The target was the plasmid stabilization protein from the Microgenomates group.

Target sequence: MYEVKFTPKGKRDLKKLSKDIRSRVVKKLEFYSKEPDPLEFSKPLVDLPPATHRFKVGSYRIAFYIEEKIIFIVRIRHRKDIYR

Starting nanobody, numbered sequentially along the chain: QVQLVESGGGSVQAGGSLRLSCAASGYTSSVNAYGWFRQAPGKEREGVAALDLLIDMAYYADSVKGRFTVSLDNAKNTVYLQMNSLKPEDTALYYCAASSRIGTDLLNPKNYQYWGQGTQVTVSA

The two are predicted to dock like this:
């Protein structure tokens, strides 16, 4: 089981989401955190360090990295805004 | 590494009100939920109210719904439990708890990693 932590930017991004989308994101993150290998649900990401991977929830991308069984959420962005 | 200190317990007659406070310190930025729990003598600890900080929702046990309100003062890192229309059945040791987990059953004490010492609430008939 993985813990989920948000960087300051990641938490700000989460709070900007509508309550409906925020709830969907939190539910998906809970699901991934209970999986043996959360990376199986992700794709690599190279242009937003320190994130190494991203999850997809609807039109949103959740950029993260993993360290010592902790999923660190770096950014949560609409796919049109991922580079900002 | 979250410390929790409750205060505001005491004795009150049935129908009265009390407000419990829980001062949180340490790595409070890692906290995803706060909860209030209570335990009467000879009974198991039960969830009373909880505040989900990720989706900004409050949850209540059926026995206290409409009478109790949980809230957070972010500036003071202090969680409150406003208890109105108190009944003798509300008599218990009340605990504040904090969770760094991401989950949905916030009235379950197993989901909380940090606990206060408890504050006694006594409601006389």
């Amino acid at each position: 089981m993985y813990e989920v932590k948000f960087t300051p930017k990641g938490k700000r991004d989460l709070k900007k989401l509508s309550k409906d989308i925020r709830s969907r994101v939190v539910k998906k993150l809970e699901f991934y955190s209970k999986e043996p290998d959360p990376l199986e649900f992700s794709k690599p990401l190279v242009d937003l360090p320190p994130a190494t991977h991203r999850f997809k929830v609807g039109s949103y991308r959740i950029a993260f990295y993993i360290e010592e069984k902790i999923i660190f959420i770096v950014r949560i962005r609409h796919r049109k805004d991922i580079y900002r | 590494q979250v410390q929790l200190v409750e205060s505001g317990g005491g004795s009150v007659q049935a129908g009265g009100s009390l407000r419990l406070s829980c001062a949180a310190s340490g790595y409070t930025s890692s906290v995803n939920a706060y909860g209030w729990f209570r335990q009467a003598p000879g009974k198991e600890r039960e969830g009373v109210a909880a505040l989900d900080l990720l989706i900004d929702m409050a949850y209540y046990a059926d026995s206290v719904k409409g009478r109790f309100t949980v809230s957070l003062d972010n500036a003071k890192n202090t969680v409150y439990l406003q208890m109105n229309s108190l009944k003798p059945e509300d008599t218990a040791l009340y605990y504040c708890a904090a969770s760094s987990r991401i989950g949905t059953d916030l009235l379950n004490p197993k989901n909380y990693q940090y606990w206060g010492q408890g504050t006694q609430v006594t409601v006389s008939a």

All structures and effects described here were computed, and none came from measurement.

## Variant 1: I102W

When introduced into CDR3, I102W impaired predicted binding. The binder's I102 had rested against the target's V4, V26, L29 and E30, between a strand and a helix. With tryptophan, the complex could not be modelled reliably, perhaps because the ring was too large for this mostly nonpolar site. The starting design remained the reference, the best so far.

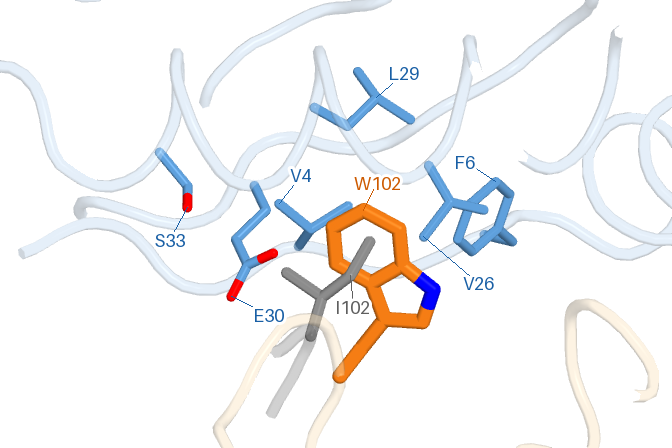
I102W beside target V4, F6, V26, L29, E30 and S33, with the old side chain gray, the new one orange and target residues blue. Only one of the repeated predictions is pictured each time, with dashes for its possible hydrogen bonds; the discussion ignores those that don't recur across predictions.

## Variant 2: G103I

For G103I in CDR3, the model expected binding to rise. Glycine and isoleucine both only grazed target E30, but the binder's neighboring T104 gained packing and a hydrogen bond with that glutamate, while its S29 lost a backbone hydrogen bond to target K11. Replacing flexible glycine may have steadied the loop. This variant became the reference.

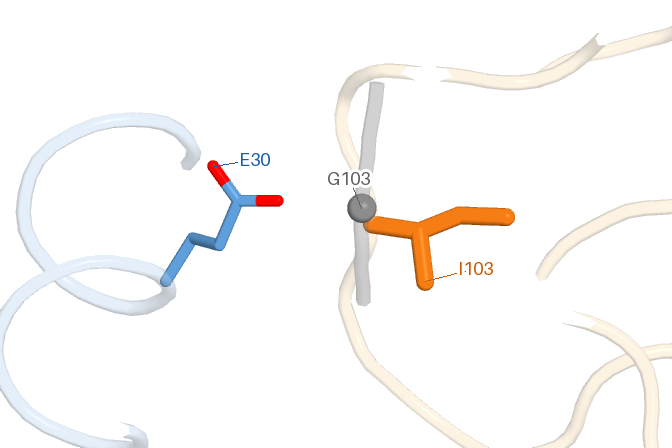
G103I with target E30.

## Variant 3: I102V

After I102V in CDR3, predicted affinity was about the same. Valine kept isoleucine's contacts with target V4, V26, L29 and E30, and the binder's N32 gained a hydrogen bond to the V4 backbone. The smaller branched side chain apparently sufficed, but the reference stayed unchanged.

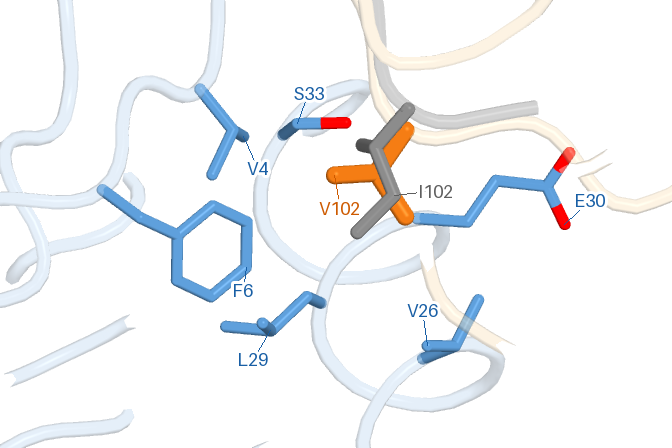
I102V with target V4, F6, V26, L29, E30 and S33.

## Variant 4: L54I

With L54I in CDR2, predicted affinity fell. Leucine had nestled against target F6, L14 and V26, its backbone hydrogen-bonded to R22. Isoleucine gave no dependable placement and was dropped. It is similarly hydrophobic but branches closer to the backbone, suggesting that shape mattered here.

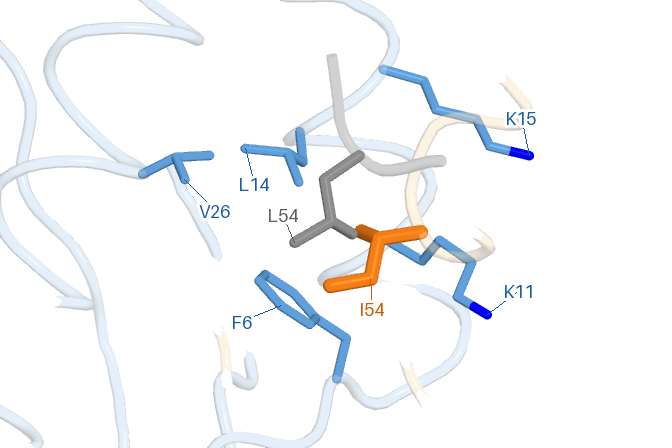
L54I with target F6, K11, L14, K15 and V26.

## Variant 5: D56L

The next swap, D56L in CDR2, diminished predicted binding. Aspartate had formed salt bridges with target K15 and R22 and a backbone hydrogen bond to K19. Leucine cannot pair with these positive charges, which probably explained why the binder's position became uncertain. D56 stayed.

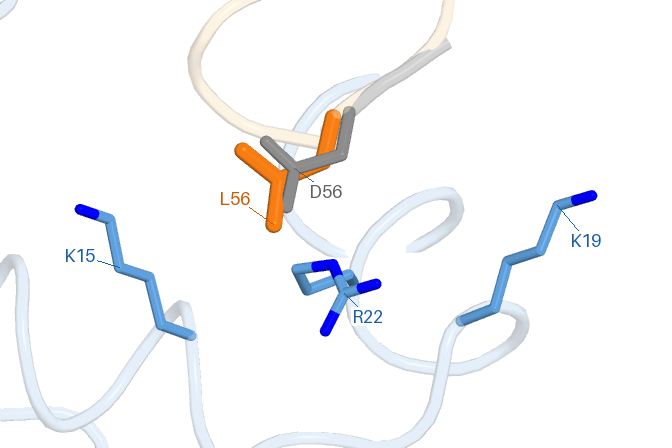
D56L with target K15, K19 and R22.

## Variant 6: S29R and S100A

With S29R in CDR1 and S100A in CDR3, modelled binding deteriorated relative to the reference. The binder's S29 had only brushed target K11, and its S100 had brushed E3 and V4. No convincing complex emerged. Arginine might have been repelled by K11, but such light contacts explained little, and neither swap was isolated or kept.

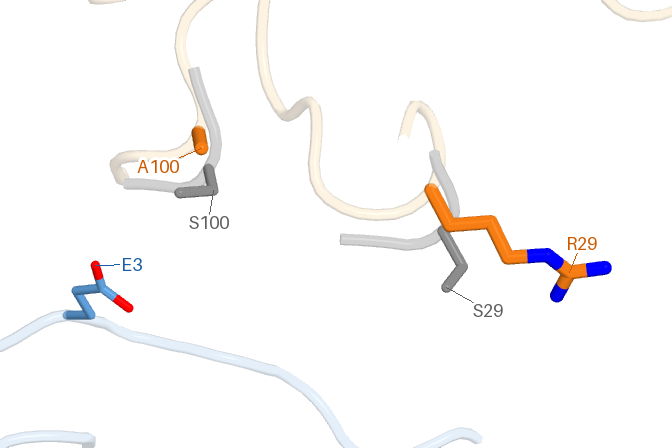
S100A and S29R with target E3.

## Variant 7: V31Q, L54E and I55Q

Introduced together, V31Q in CDR1 and L54E and I55Q in CDR2 severely impaired predicted binding. The binder's V31 had made no stable contact, whereas its L54 had lain against target F6, L14 and V26, and its I55 against R22 and V26. The variant could not be placed with confidence and was discarded. Putting polar groups on this hydrophobic patch was a likely cause, though individual effects could not be separated.

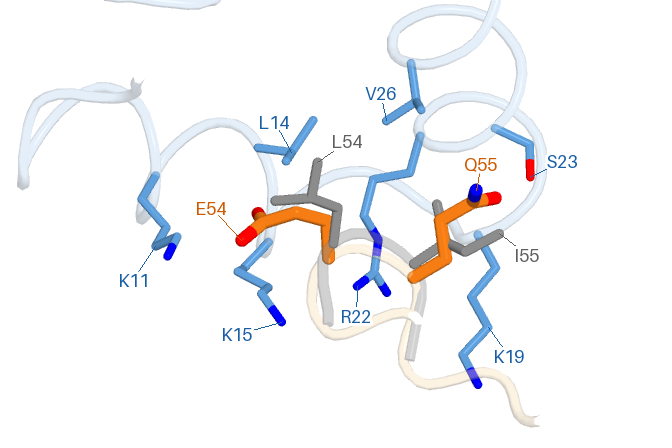
L54E and I55Q, laid onto the earlier design's pose, with target K11, L14, K15, K19, R22, S23 and V26.

## Variant 8: M57S

For M57S in CDR2, binding was expected to rise. Methionine had no consistent partner, while serine lightly touched target K19, and the binder's I55 shifted its packing from target R22 to S23. A small polar residue may have suited this charged edge, though the contacts offered only a partial explanation. The swap entered the reference.

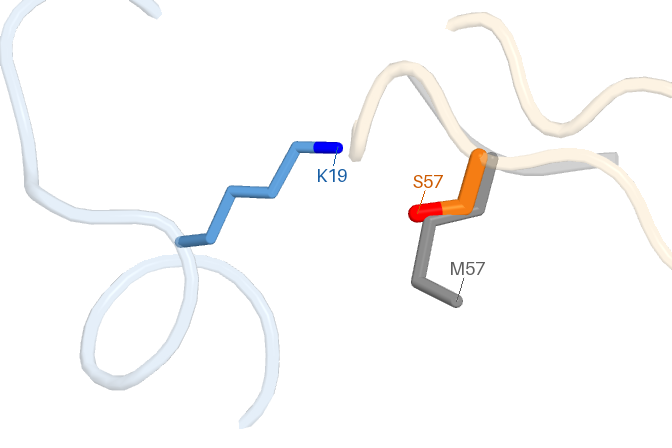
M57S with target K19.

## Variant 9: S29D and S57A

After S29D in CDR1 and S57A in CDR2, computed affinity was lower. Aspartate skimmed target K11, where serine had lacked a stable contact in this reference, but formed no salt bridge. Alanine lost the light touch on target K19, and the binder's I55 regained packing against R22. These small shifts did not single out a cause, and both serines stayed.

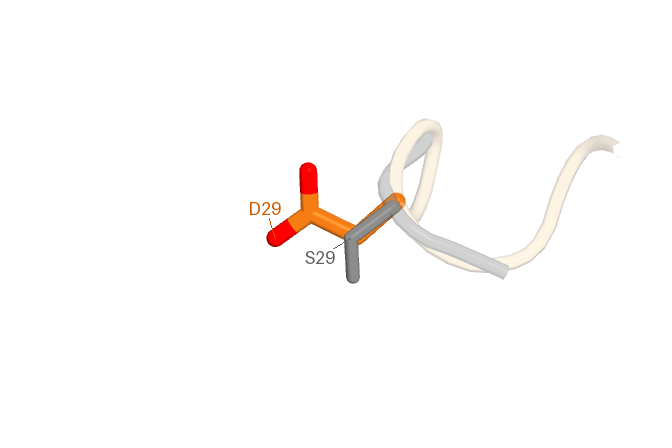
S29D, with no target residue close enough to be drawn.

## Variant 10: S30E and I102V

With S30E in CDR1 and I102V in CDR3, predicted affinity rose. The binder's new glutamate just reached target K5, which serine had not contacted. V102 held target V4 and V26 but no longer packed against L29 or E30. Since I102V alone had been neutral on an earlier reference, attraction between glutamate and lysine was a plausible contributor, although S30E was not tested alone. Both swaps were carried forward.

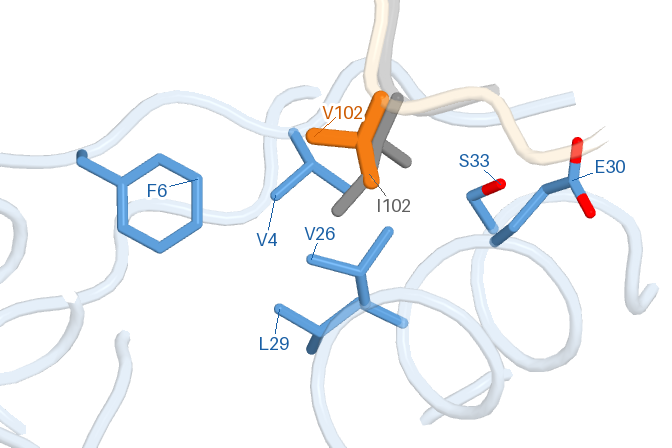
I102V with target V4, F6, V26, L29, E30 and S33.

## Variant 11: L53Q

The CDR2 swap L53Q left predicted binding essentially unaffected. Both residues hydrogen-bonded to target K15 through their backbone, which probably explained why side-chain chemistry mattered little. The reference kept leucine.

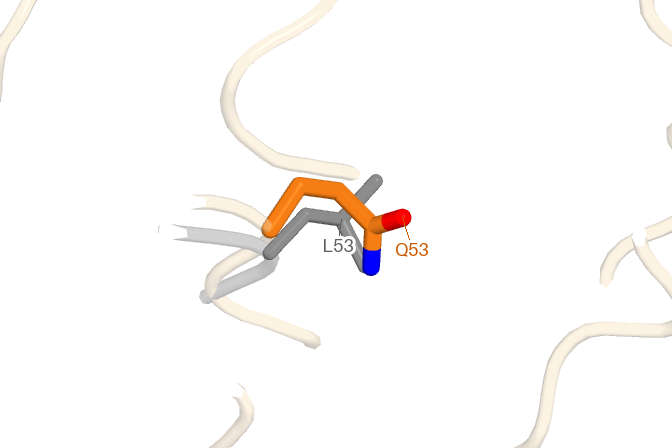
L53Q, with no target residue near enough to be shown.

## Variant 12: E30D, L54Y and V102S

With E30D, L54Y and V102S, one in each CDR, modelled binding deteriorated sharply. The binder's E30 had only grazed target K5, but its L54 had packed against F6, K11, L14 and V26, and its V102 against V4 and V26. The variant found no reliable arrangement and was set aside. Tyrosine may have crowded one hydrophobic site while serine underfilled the other, but neither could be blamed individually.

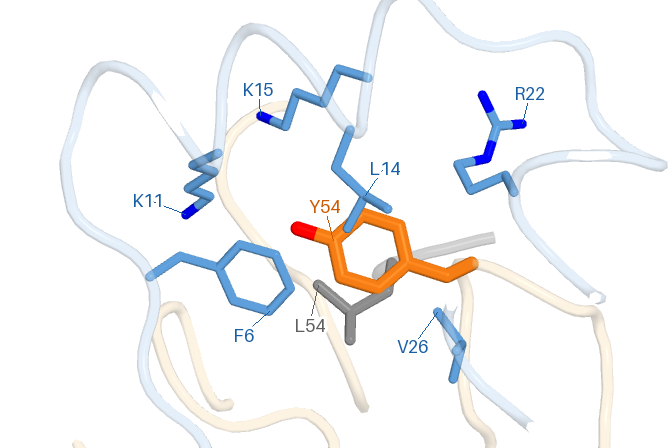
L54Y with target F6, K11, L14, K15, R22 and V26.

## Variant 13: T104N and D105Y

When introduced into CDR3, T104N and D105Y greatly impaired predicted binding. Threonine had packed against target K27 and E30 and hydrogen-bonded to E30 through both backbone and side chain. Asparagine retained only the E30 packing, and tyrosine lost aspartate's faint contact with that residue. The binder's S29 regained its backbone bond to target K11. Losing the E30 hydrogen bonds likely mattered, whichever swap caused it, and neither was kept.

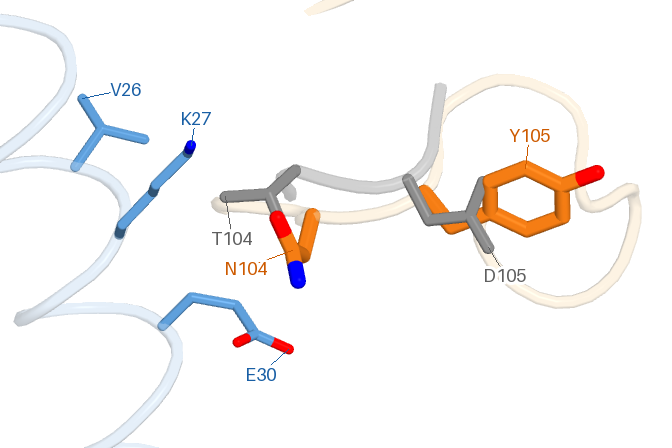
T104N and D105Y with target V26, K27 and E30.

## Variant 14: D56S and S57K

For D56S and S57K in CDR2, the model expected binding to fall steeply. The pair removed the charge that had bridged to target K15 and R22 and put a lysine where serine had brushed K19. The resulting complex was too uncertain to read. Lost attraction and added repulsion were both plausible, the former agreeing with D56L. The reference stood.

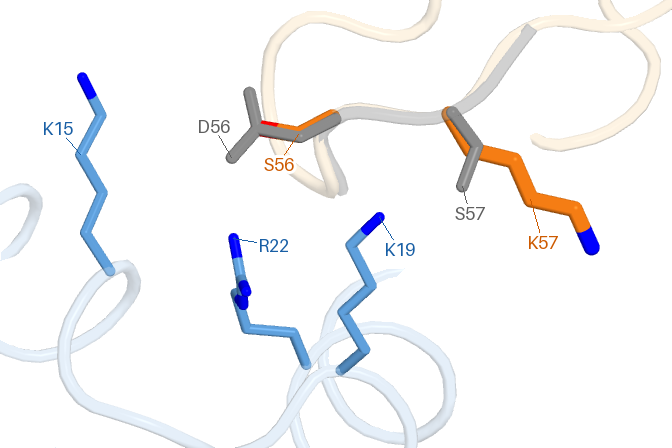
D56S and S57K with target K15, K19 and R22.

## Variant 15: S29Y and V102Q

After S29Y in CDR1 and V102Q in CDR3, predicted affinity was far lower. Serine had been at the fringe near target K11, while valine had covered V4 and V26. No trustworthy structure resulted, and both swaps were dropped. A polar amide probably fitted poorly against those valines, though the bulky tyrosine could also have contributed.

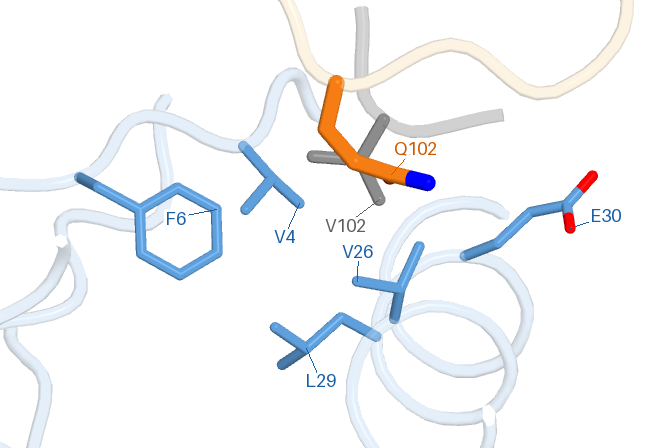
V102Q with target V4, F6, V26, L29 and E30.

## Variant 16: E30N and D52H

With E30N in CDR1 and D52H in CDR2, computed affinity rose. Asparagine packed against target K5, which glutamate had only grazed. Histidine reached target V26, where aspartate had made no lasting contact, and the binder's V102 recovered packing against target E30. A largely neutral ring may have suited the nonpolar V26 better than a carboxylate, but the gain belonged to the pair, which entered the reference.

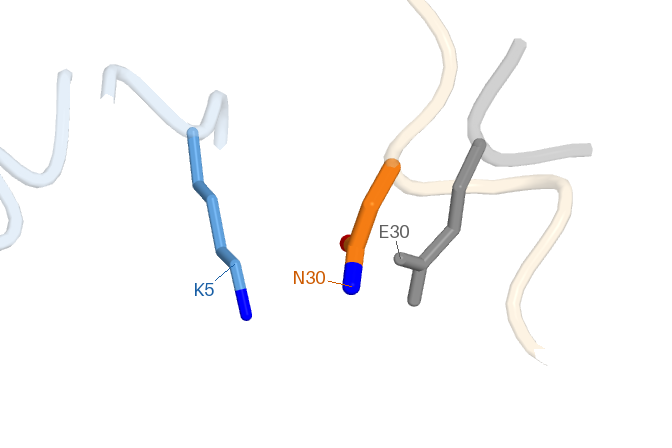
E30N with target K5.

## Variant 17: N30E, T104S and K110A

The combination of N30E in CDR1 with T104S and K110A in CDR3 enhanced predicted binding. The restored glutamate again only skimmed target K5. S104 kept threonine's K27 packing and its hydrogen bonds to target E30, suggesting that the hydroxyl mattered more than the methyl. The binder's S104 and V102 no longer packed against target E30, while its I55 gained K19. Neither lysine nor alanine at 110 made stable contact. The contacts did not explain the gain, though shedding a positive charge may have helped against this basic surface. All three swaps were carried forward.

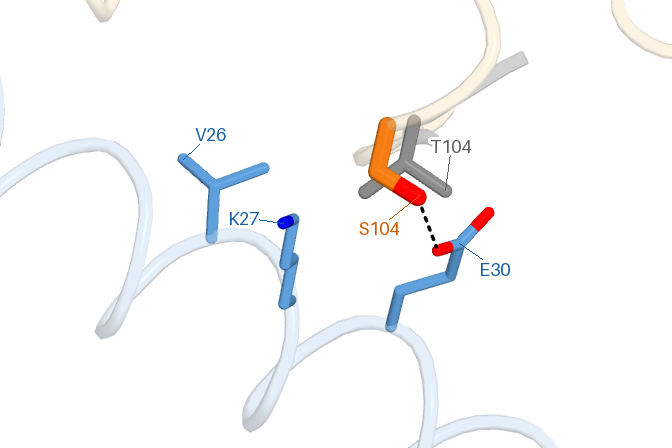
T104S with target V26, K27 and E30.

## Variant 18: I55F

With I55F in CDR2, modelled binding deteriorated markedly. Isoleucine had lain along the target helix against K19, R22, S23 and V26, with a backbone hydrogen bond to R22. Phenylalanine left the binding position unresolved, perhaps because its rigid ring could not fit so close to the helix. I55 stayed.

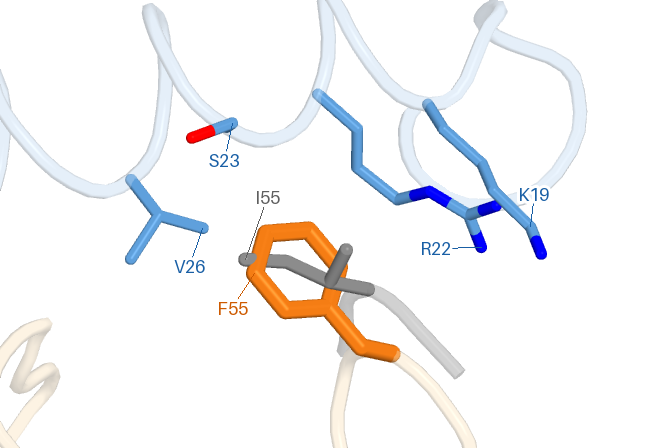
I55F with target K19, R22, S23 and V26.

## What the predictions favored

Variant 17 was the best overall, with a confidently modelled interface and much better predicted binding than the start. It carried S30E, D52H, M57S, I102V, G103I, T104S and K110A.

Final sequence: QVQLVESGGGSVQAGGSLRLSCAASGYTSEVNAYGWFRQAPGKEREGVAALHLLIDSAYYADSVKGRFTVSLDNAKNTVYLQMNSLKPEDTALYYCAASSRVISDLLNPANYQYWGQGTQVTVSA

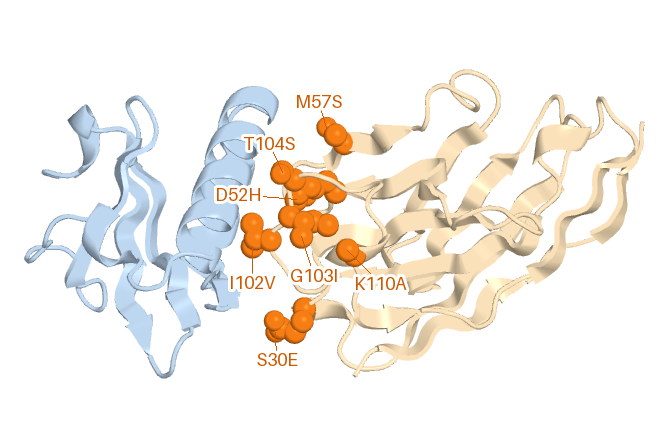
The whole final complex, with the target pale blue, the binder pale orange and side chains differing from the start as orange spheres.

The predictions favored compact hydrophobic side chains around target V26: leucine at binder position 54 against F6 and L14, isoleucine at 55 along the helix, and valine or isoleucine at 102 against V4. H52 joined this cluster, although its effect was never isolated.

Around that core, they favored aspartate at binder position 56 for target K15 and R22, and serine or threonine at 104 for hydrogen bonding to target E30. The binder's I103 and S57 each helped despite little direct contact, while position 53 bonded through its backbone and tolerated glutamine.

The changes to avoid, by these predictions, were aromatic rings at 55 or 102, even the conservative isoleucine at 54, and loss of the charge at 56. Polar residues at 54, 55 or 102, tyrosine at 54, asparagine at 104 and lysine at 57 also fared poorly, but were tested only alongside other swaps.